Ranking minibinder variants against a Photobacterium thiol:disulfide interchange protein

The target, which may be one domain of the full protein: MKRIYQSFFVVLLAALTLTACTDSKTPQEGDKYSVIPTPMPNLPAVTEIFSLSCGHCRNMESMLPEIKKLTNTKDVNQVHVIFNESAQKAAFIFYAAMVQTDNKPSHKLKEALFAFVQDSPKDMTNEQRQAALTKIFHDNGLKSPYELTKEQQAEVFKMFQQSEAIVRDAALQSVPAFLINGKYLVNTSAHDSLQDMANTITYLKDKK

The starting minibinder, 70 residues long: MEEVIEAYRAMLKPALLLYVGSSESELFKEGMEAFEKYIEKVRKMGLTDEEADEKLFEFGQKILNKVMNQ

Structure prediction before any mutation:
């Protein structure tokens, strides 16, 4: 009687572990991610495409440290969209920070820029907006977007070219988006948790 | 030459938008028009790409400073 139950438990445990290993935990194309129409193999492993004016992008920024930890990712390449006039102004602001920080603006600076774009009073004059923006940059030891050198302006132009190329080649519809290995576009809304999305990112980093 | 000019046009436009707030502003239209007229002048100066680069930067800064001080 004891020996028979032990044999059934071992077989049942083996069957349960095999079933768990074959569960639908593998992210599926068309559900958790898609393949972009025009892959860009020169992009880093993890690229985030975002906007300073996007509320979900602001929330994603606060989660990036945990995403990096969960996916074993050292650096997230950040690209700002340039779809329209408002996005182009925000892109210039963001890229002014990027060119002065070796593409690694602090979280404090990035949060201040999100707040400037999203939380500024609608009735601010243009002069007041310029002064507020200049203060944010100067408080971080940086030149304002109004004070860039010629070399820094050239770098900003290269970043605008990259923004245009990524949006076009990915056929990007919305932000925030993660583009993995320049090929796989993560469907962020299809994920129930940060861990679920991190599993998809990790899977795609290792995918051919 | 044309690569240098295109680079500065593409960079000046969003910078000027940031300074004046809207492409519908008279200051934006005047700034872009002044820059395009200066480009025609630069094409006729017989400059190297490096010399043109510097002149376009200087003039672009004049436009941006004028708008900021208005």
């Amino acid at each position: 009687m004891k020996r028979i139950y032990q044999s059934f438990f071992v077989v049942l445990l083996a069957a349960l572990t095999l079933t768990a290993c074959t569960d639908s935990k593998t992210p599926q194309e068309g559900d958790k991610y898609s393949v972009i129409p025009t892959p860009m193999p020169n992009l880093p492993a993890v690229t985030e495409i975002f906007s300073l004016s996007c509320g979900h992008c602001r929330n994603m920024e606060s989660m990036l440290p945990e995403i990096k930890k969960l996916t074993n990712t050292k650096d997230v390449n950040q690209v700002h969209v340039i779809f329209n006039e408002s996005a182009q102004k925000a892109a210039f602001i963001f890229y002014a920070a990027m060119v002065q920080t070796d593409n690694k603006p602090s979280h404090k600076l990035k949060e201040a820029l999100f707040a400037f774009v999203q939380d500024s009073p609608k009735d601010m004059t243009n002069e007041q907006r310029q002064a507020a923006l200049t203060k944010i940059f100067h408080d971080n030891g940086l030149k304002s977007p109004y004070e860039l050198t010629k070399e820094q302006q050239a770098e900003v132009f290269k970043m605008f070219q990259q923004s245009e190329a990524i949006v076009r080649d990915a056929a990007l519809q919305s932000v925030p988006a993660f583009l993995i290995n320049g090929k796989y576009l993560v469907n962020t809304s299809a994920h129930d948790s940060l861990q679920d999305m991190a599993n998809t990112i990790t899977y795609l980093k290792d995918k051919k | 030459m044309e690569e240098v000019i295109e680079a500065y046009r593409a960079m000046l436009k969003p910078a000027l938008l940031l300074y004046v707030g809207s492409s519908e502003s008279e200051l934006f239209k005047e700034g872009m028009e002044a820059f395009e007229k200066y480009i025609e002048k630069v094409r006729k100066m017989g400059l190297t790409d490096e010399e043109a680069d510097e002149k376009l930067f200087e003039f672009g800064q004049k436009i941006l400073n004028k708008v900021m001080n208005q």

The site is mostly helical. Target residues F92, I93, P145, Y146, F157 and F160 supply a hydrophobic surface, accompanied by the polar E85, K89, N126, Q130 and K150. The binder lays helix 1 along it, with further contacts from the following loop and helix 3. All structures and binding effects here are computed predictions rather than measurements.

Each mutant is made from the current lead, initially the starting design, and compared with it. Edits always refer to binder residues.

L18→Y is predicted to impair binding. The leucine, in helix 1, nestles against target F92, I93, P145 and Y146, whereas the mutant has no reliable pose. A bulkier ring with a polar hydroxyl probably suits this greasy patch poorly.

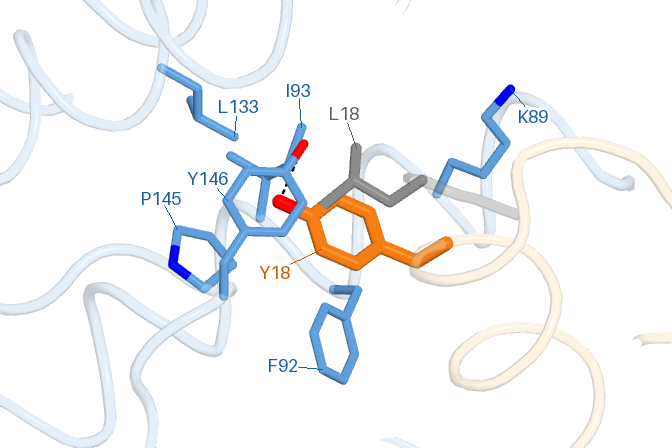
L18→Y, with the old side chain in gray, the new one in orange, and target residues including F92, I93, P145 and Y146 in blue. Only one of the repeated predictions is pictured each time, with dashes for its possible hydrogen bonds; the text goes by what most predictions agree on, which may be fewer bonds.

A15→R probably ranks lower. This helix 1 alanine rests on target F92, and with arginine the binder cannot be placed with confidence. There may be no room for a long, charged side chain beside that ring.

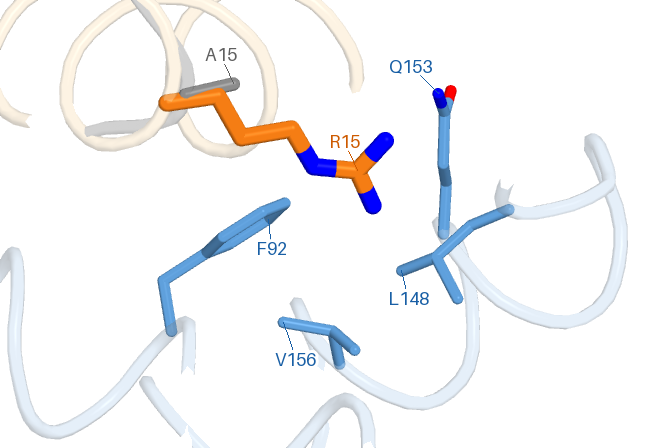
A15→R laid onto the earlier design's pose, near target F92, L148, Q153 and V156.

With L17→P, the mutant is expected to be a weaker binder. Leucine lies against target E85 and K89, while the proline version has no dependable pose. Proline offers less packing surface and, lacking a backbone NH, may also distort helix 1.

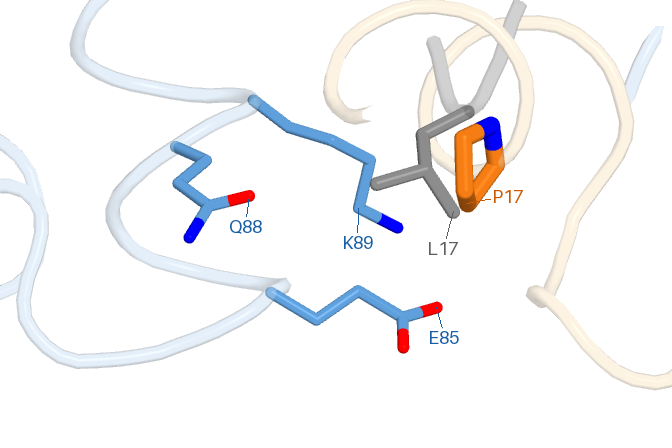
L17→P laid onto the earlier design's pose, with target E85, Q88 and K89.

L17→D is predicted to diminish binding, and its pose is also uncertain. Aspartate could in principle pair with target K89, but it may be repelled by E85. Both substitutions suggest that leucine's contact with the carbon portions of these charged side chains is useful.

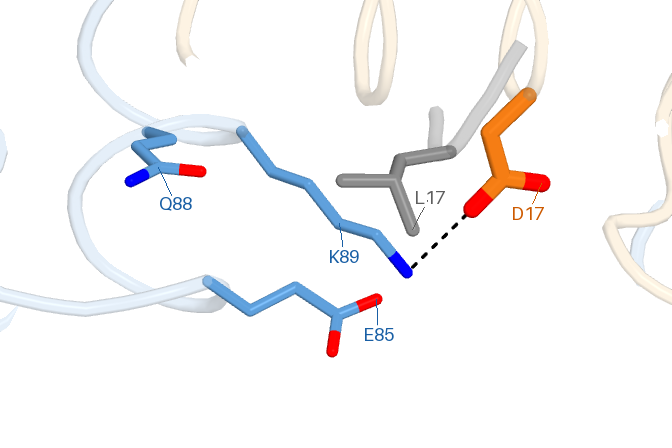
L17→D beside target E85, Q88 and K89.

Y19→A ranks far higher and becomes the current lead. The helix 1 tyrosine touches target Y146 and makes backbone hydrogen bonds to N126 and Q130, and alanine keeps all but the N126 bond. In helix 3, binder L64 now reaches target Y146 and binder M68 reaches target Q130, while binder P14 in helix 1 trades target Q88 for F92. Removing the ring seems to let the binder settle closer.

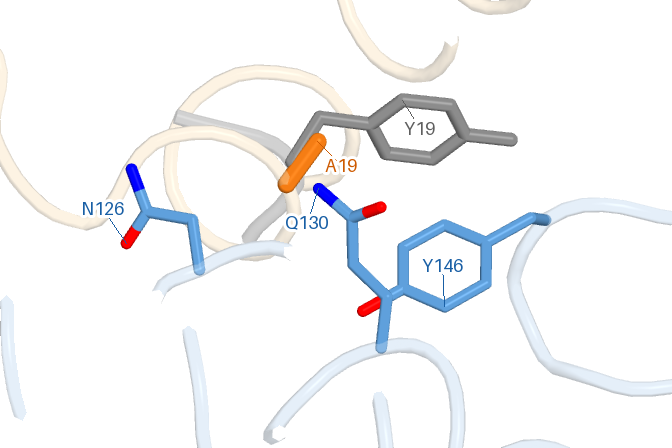
Y19→A with target N126, Q130 and Y146.

M68→F is predicted to impair binding severely. Either side chain meets target Q130 and Y146, but with phenylalanine, binder L64 loses touch with target Y146. A rigid ring may prop helix 3 away where flexible methionine can adapt.

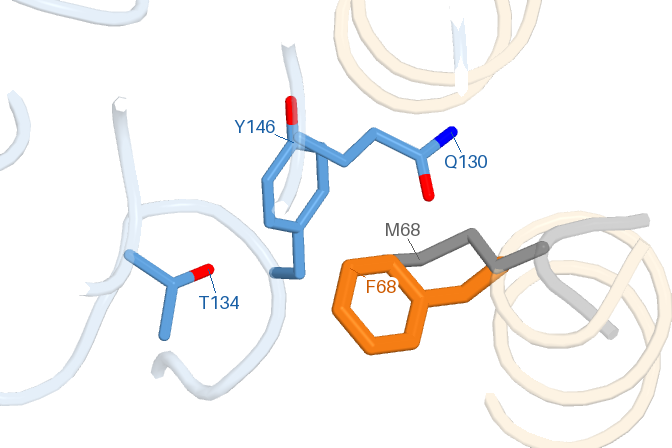
M68→F near target Q130, T134 and Y146.

After A19→V, the design is expected to be a much weaker binder. The backbone bond to target Q130 survives, but the contact with target Y146 goes and the pose shifts. Despite some new helix 1 contacts, binder A10, G21 and D53 part from target F157, K89 and K150, respectively. Branched valine is plausibly too wide for alanine's place.

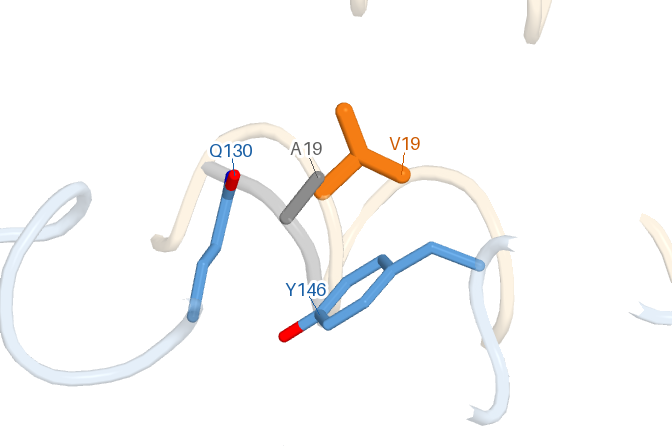
A19→V next to target Q130 and Y146.

V20→M ranks far lower. This helix 1 position keeps its backbone hydrogen bond to target N126, yet binder L64 comes away from target Y146. The longer side chain may disturb the seating, though the local contacts do not explain so large a drop.

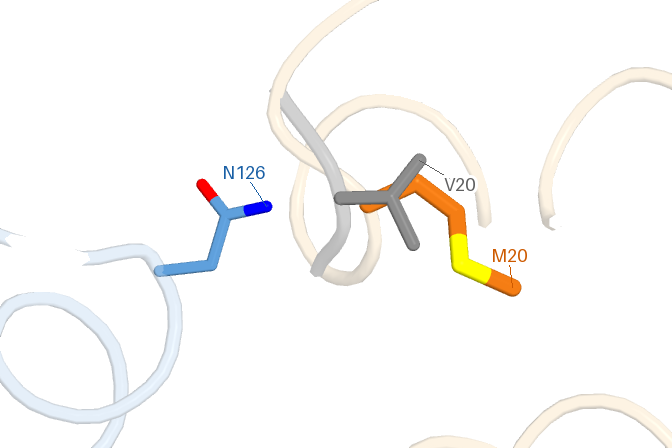
V20→M beside target N126.

F57→D is predicted to diminish binding sharply. From helix 3, the phenylalanine spreads across target T149, K150 and Q153, and no trustworthy pose emerges with aspartate. A negative charge near the lysine apparently cannot replace that broad contact.

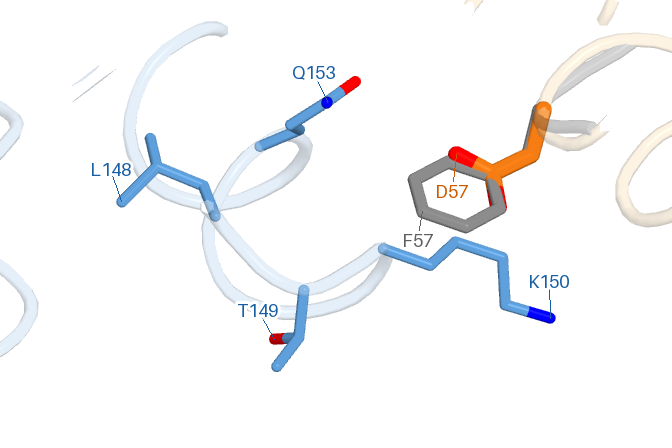
F57→D laid onto the earlier design's pose, with target L148, T149, K150 and Q153.

E54→D is predicted to improve binding and joins A19 in the current lead. Both acids form a salt bridge from helix 3 to target K150, but the mutant adds a hydrogen bond from binder Q61 to the backbone of target Y146. Being one methylene shorter, aspartate may hold the helix in a better position.

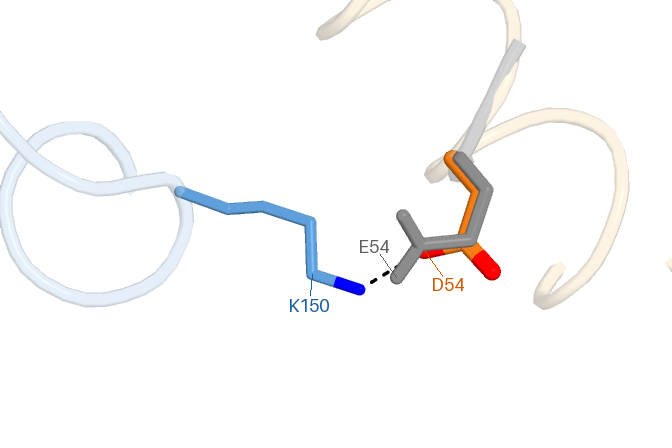
E54→D with target K150.

The A19→Q mutant ranks far lower. Glutamine retains the backbone bond to target Q130 and touches target Y146, which alanine no longer does in the current lead. However, binder Q61 loses its bond to that tyrosine's backbone, and binder M11 and D53 stop packing against target V156 and K150, respectively. The local gain seems to cost the wider fit.

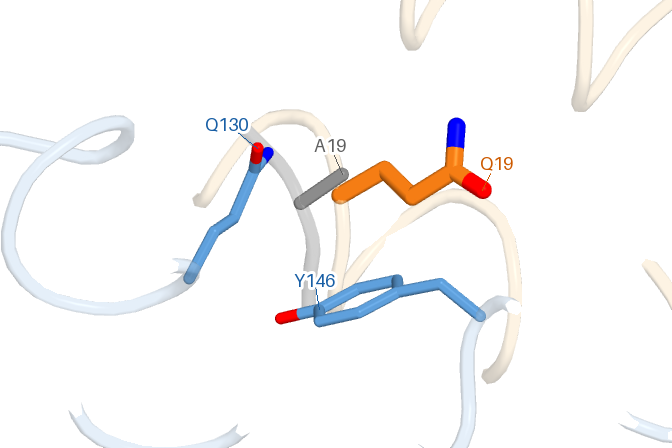
A19→Q near target Q130 and Y146.

F57→Y is expected to give a much weaker binder. Tyrosine still covers target T149, K150 and Q153, and adds a hydrogen bond to the backbone of target L148. Yet the binder shifts, and its L64 leaves target Y146. Accommodating the hydroxyl probably costs more than the new bond returns.

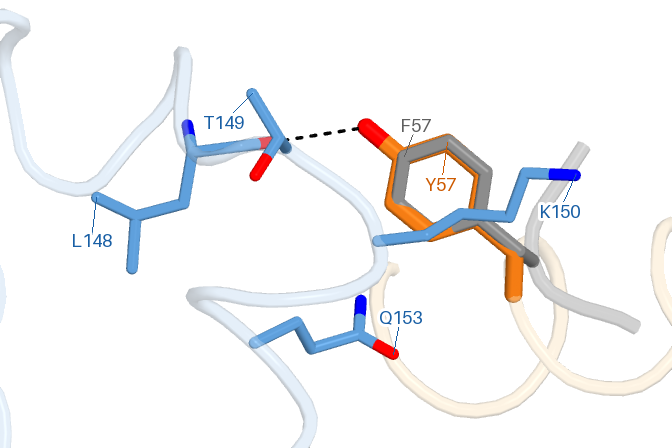
F57→Y among target L148, T149, K150 and Q153.

F57→S is predicted to impair binding greatly. Of the ring's target partners, serine reaches only K150. Binder Q61 also loses its hydrogen bond to target Q153, although binder M11 gains a contact there. Like aspartate, serine is likely too small and polar to cover this surface.

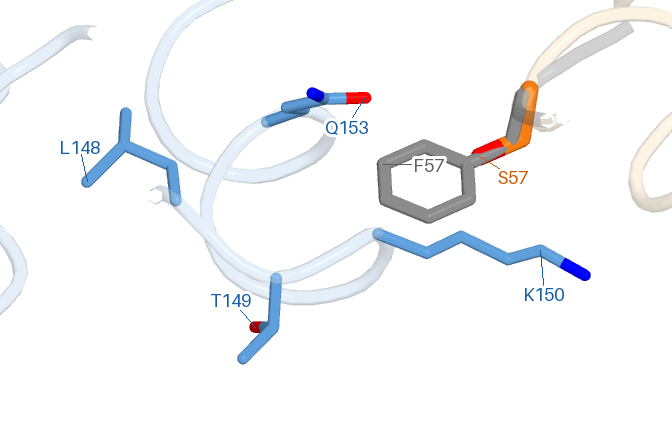
F57→S with target L148, T149, K150 and Q153.

Y8→K is predicted to boost binding and is carried into the current lead. The helix 1 tyrosine only grazes target K150 and Q153, and lysine just brushes K150, so the effect may be indirect. Binder E50 gains a salt bridge to target K150, but that alone does not establish the cause.

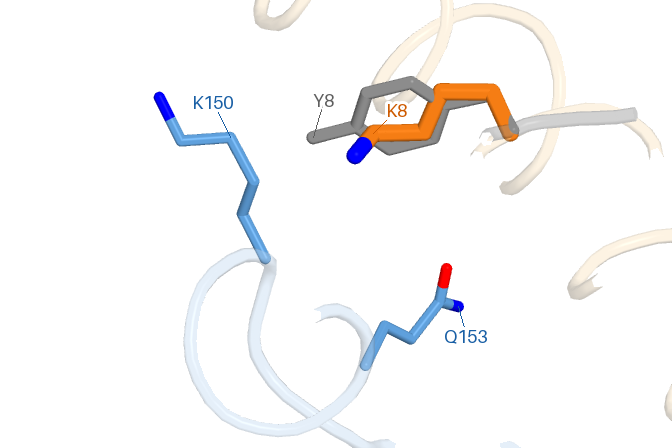
Y8→K near target K150 and Q153.

A19→E ranks lower. Alanine's backbone bond to target Q130 gives way to backbone bonds with target N126 and R129, plus a side-chain hydrogen bond to target Y146. These presumably fail to repay the cost of fitting a larger, charged group into a close interface.

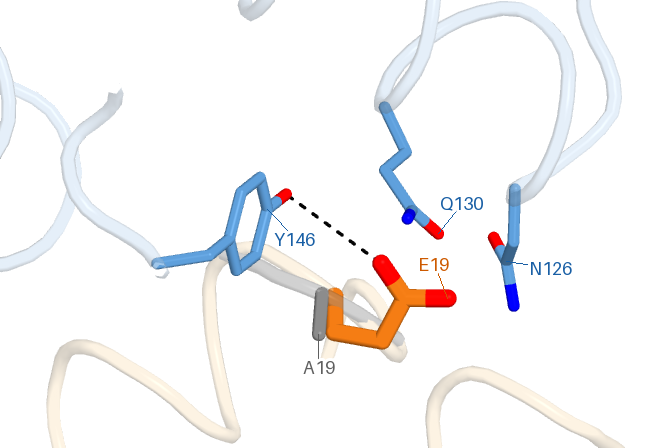
A19→E beside target N126, Q130 and Y146.

E50→A leaves predicted binding about the same and is not kept. Alanine gives up the salt bridge from helix 3 to target K150 and makes no lasting contact of its own. The bridge may be redundant because binder D53 and D54 also engage that lysine, which makes it a doubtful explanation for the benefit of K8.

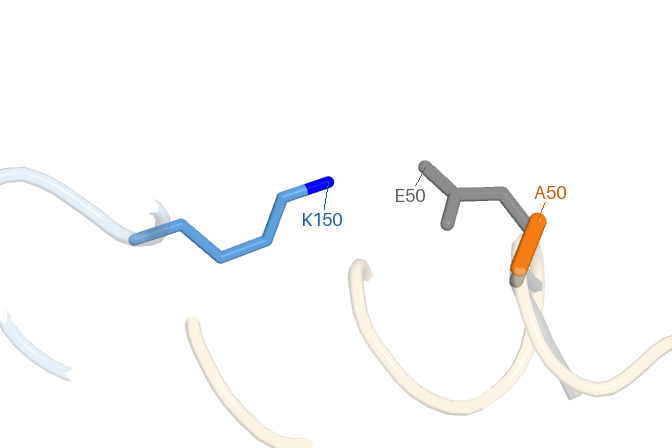
E50→A with target K150.

A19→R is predicted to diminish binding. The backbone bond moves from target Q130 to N126, and arginine both leans on target Y146 and bonds to its backbone. Meanwhile binder Q61, L64 and M68 all lose their hold on that tyrosine, suggesting that arginine crowds out helix 3.

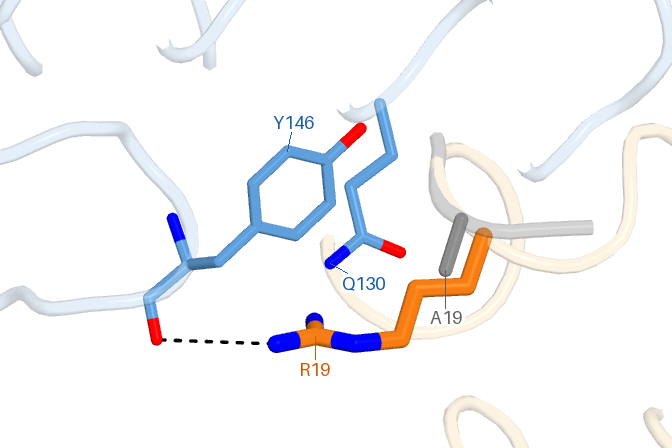
A19→R next to target Q130 and Y146.

G21→Q ranks about level with the current lead, so glycine stays. In the loop after helix 1, glutamine preserves the backbone bond to target K89, adds a side-chain bond to it and touches target R129. Binder S23 loses its backbone bond to target E85, so the gains and the loss may cancel.

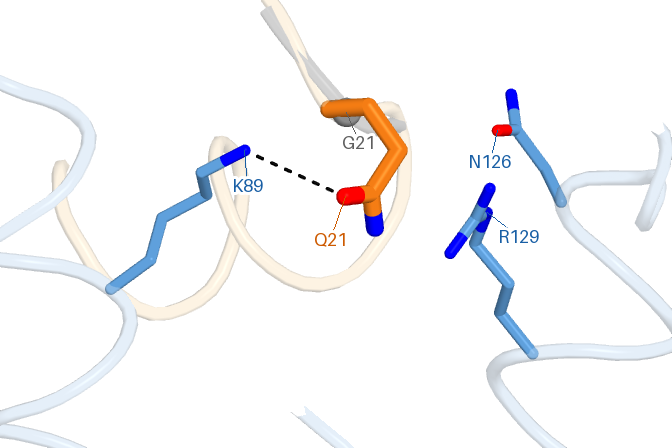
G21→Q with target K89, N126 and R129.

The best design overall combines Y8→K, Y19→A and E54→D. It ranks far higher than the start, and its interface is predicted with confidence.

Its sequence: MEEVIEAKRAMLKPALLLAVGSSESELFKEGMEAFEKYIEKVRKMGLTDEEADDKLFEFGQKILNKVMNQ

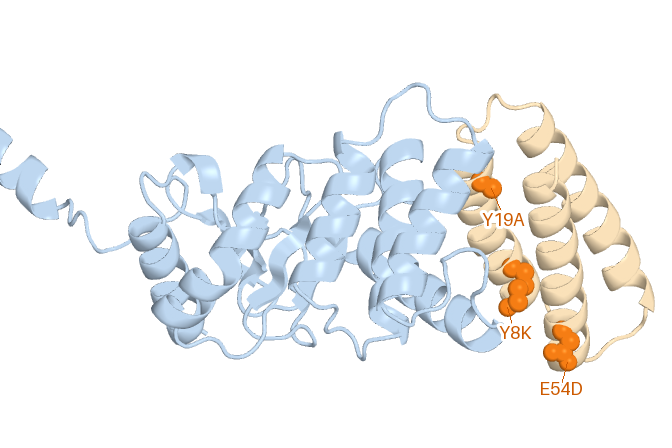
The whole final complex, with the target in pale blue, the binder in pale orange and the side chains changed by Y8→K, Y19→A and E54→D as orange spheres.

Against this target, the predictions favor a close-fitting, nonpolar face on helix 1. Binder A7, A10, M11, P14 and A15 cover the patch around target F92, F157 and F160, and position 15 is probably best left small. Leucine is preferred over proline or aspartate at binder position 17, and over tyrosine at 18. At 19, alanine outranks every larger residue tried, apparently because it leaves helix 3 room to approach target Y146. Valine is favored over methionine at 20, while loop position 21 tolerates glycine or glutamine.

On helix 3, the predictions favor phenylalanine at 57, where even an added hydroxyl is costly, and flexible methionine at 68. Facing target K150, the shorter acid is preferred at binder position 54, the acid at 50 looks dispensable, and lysine outranks tyrosine at 8 for reasons the contacts leave unclear. They argue against adding bulk just to gain a local hydrogen bond or contact, especially when it separates binder Q61, L64 or M68 from target Y146.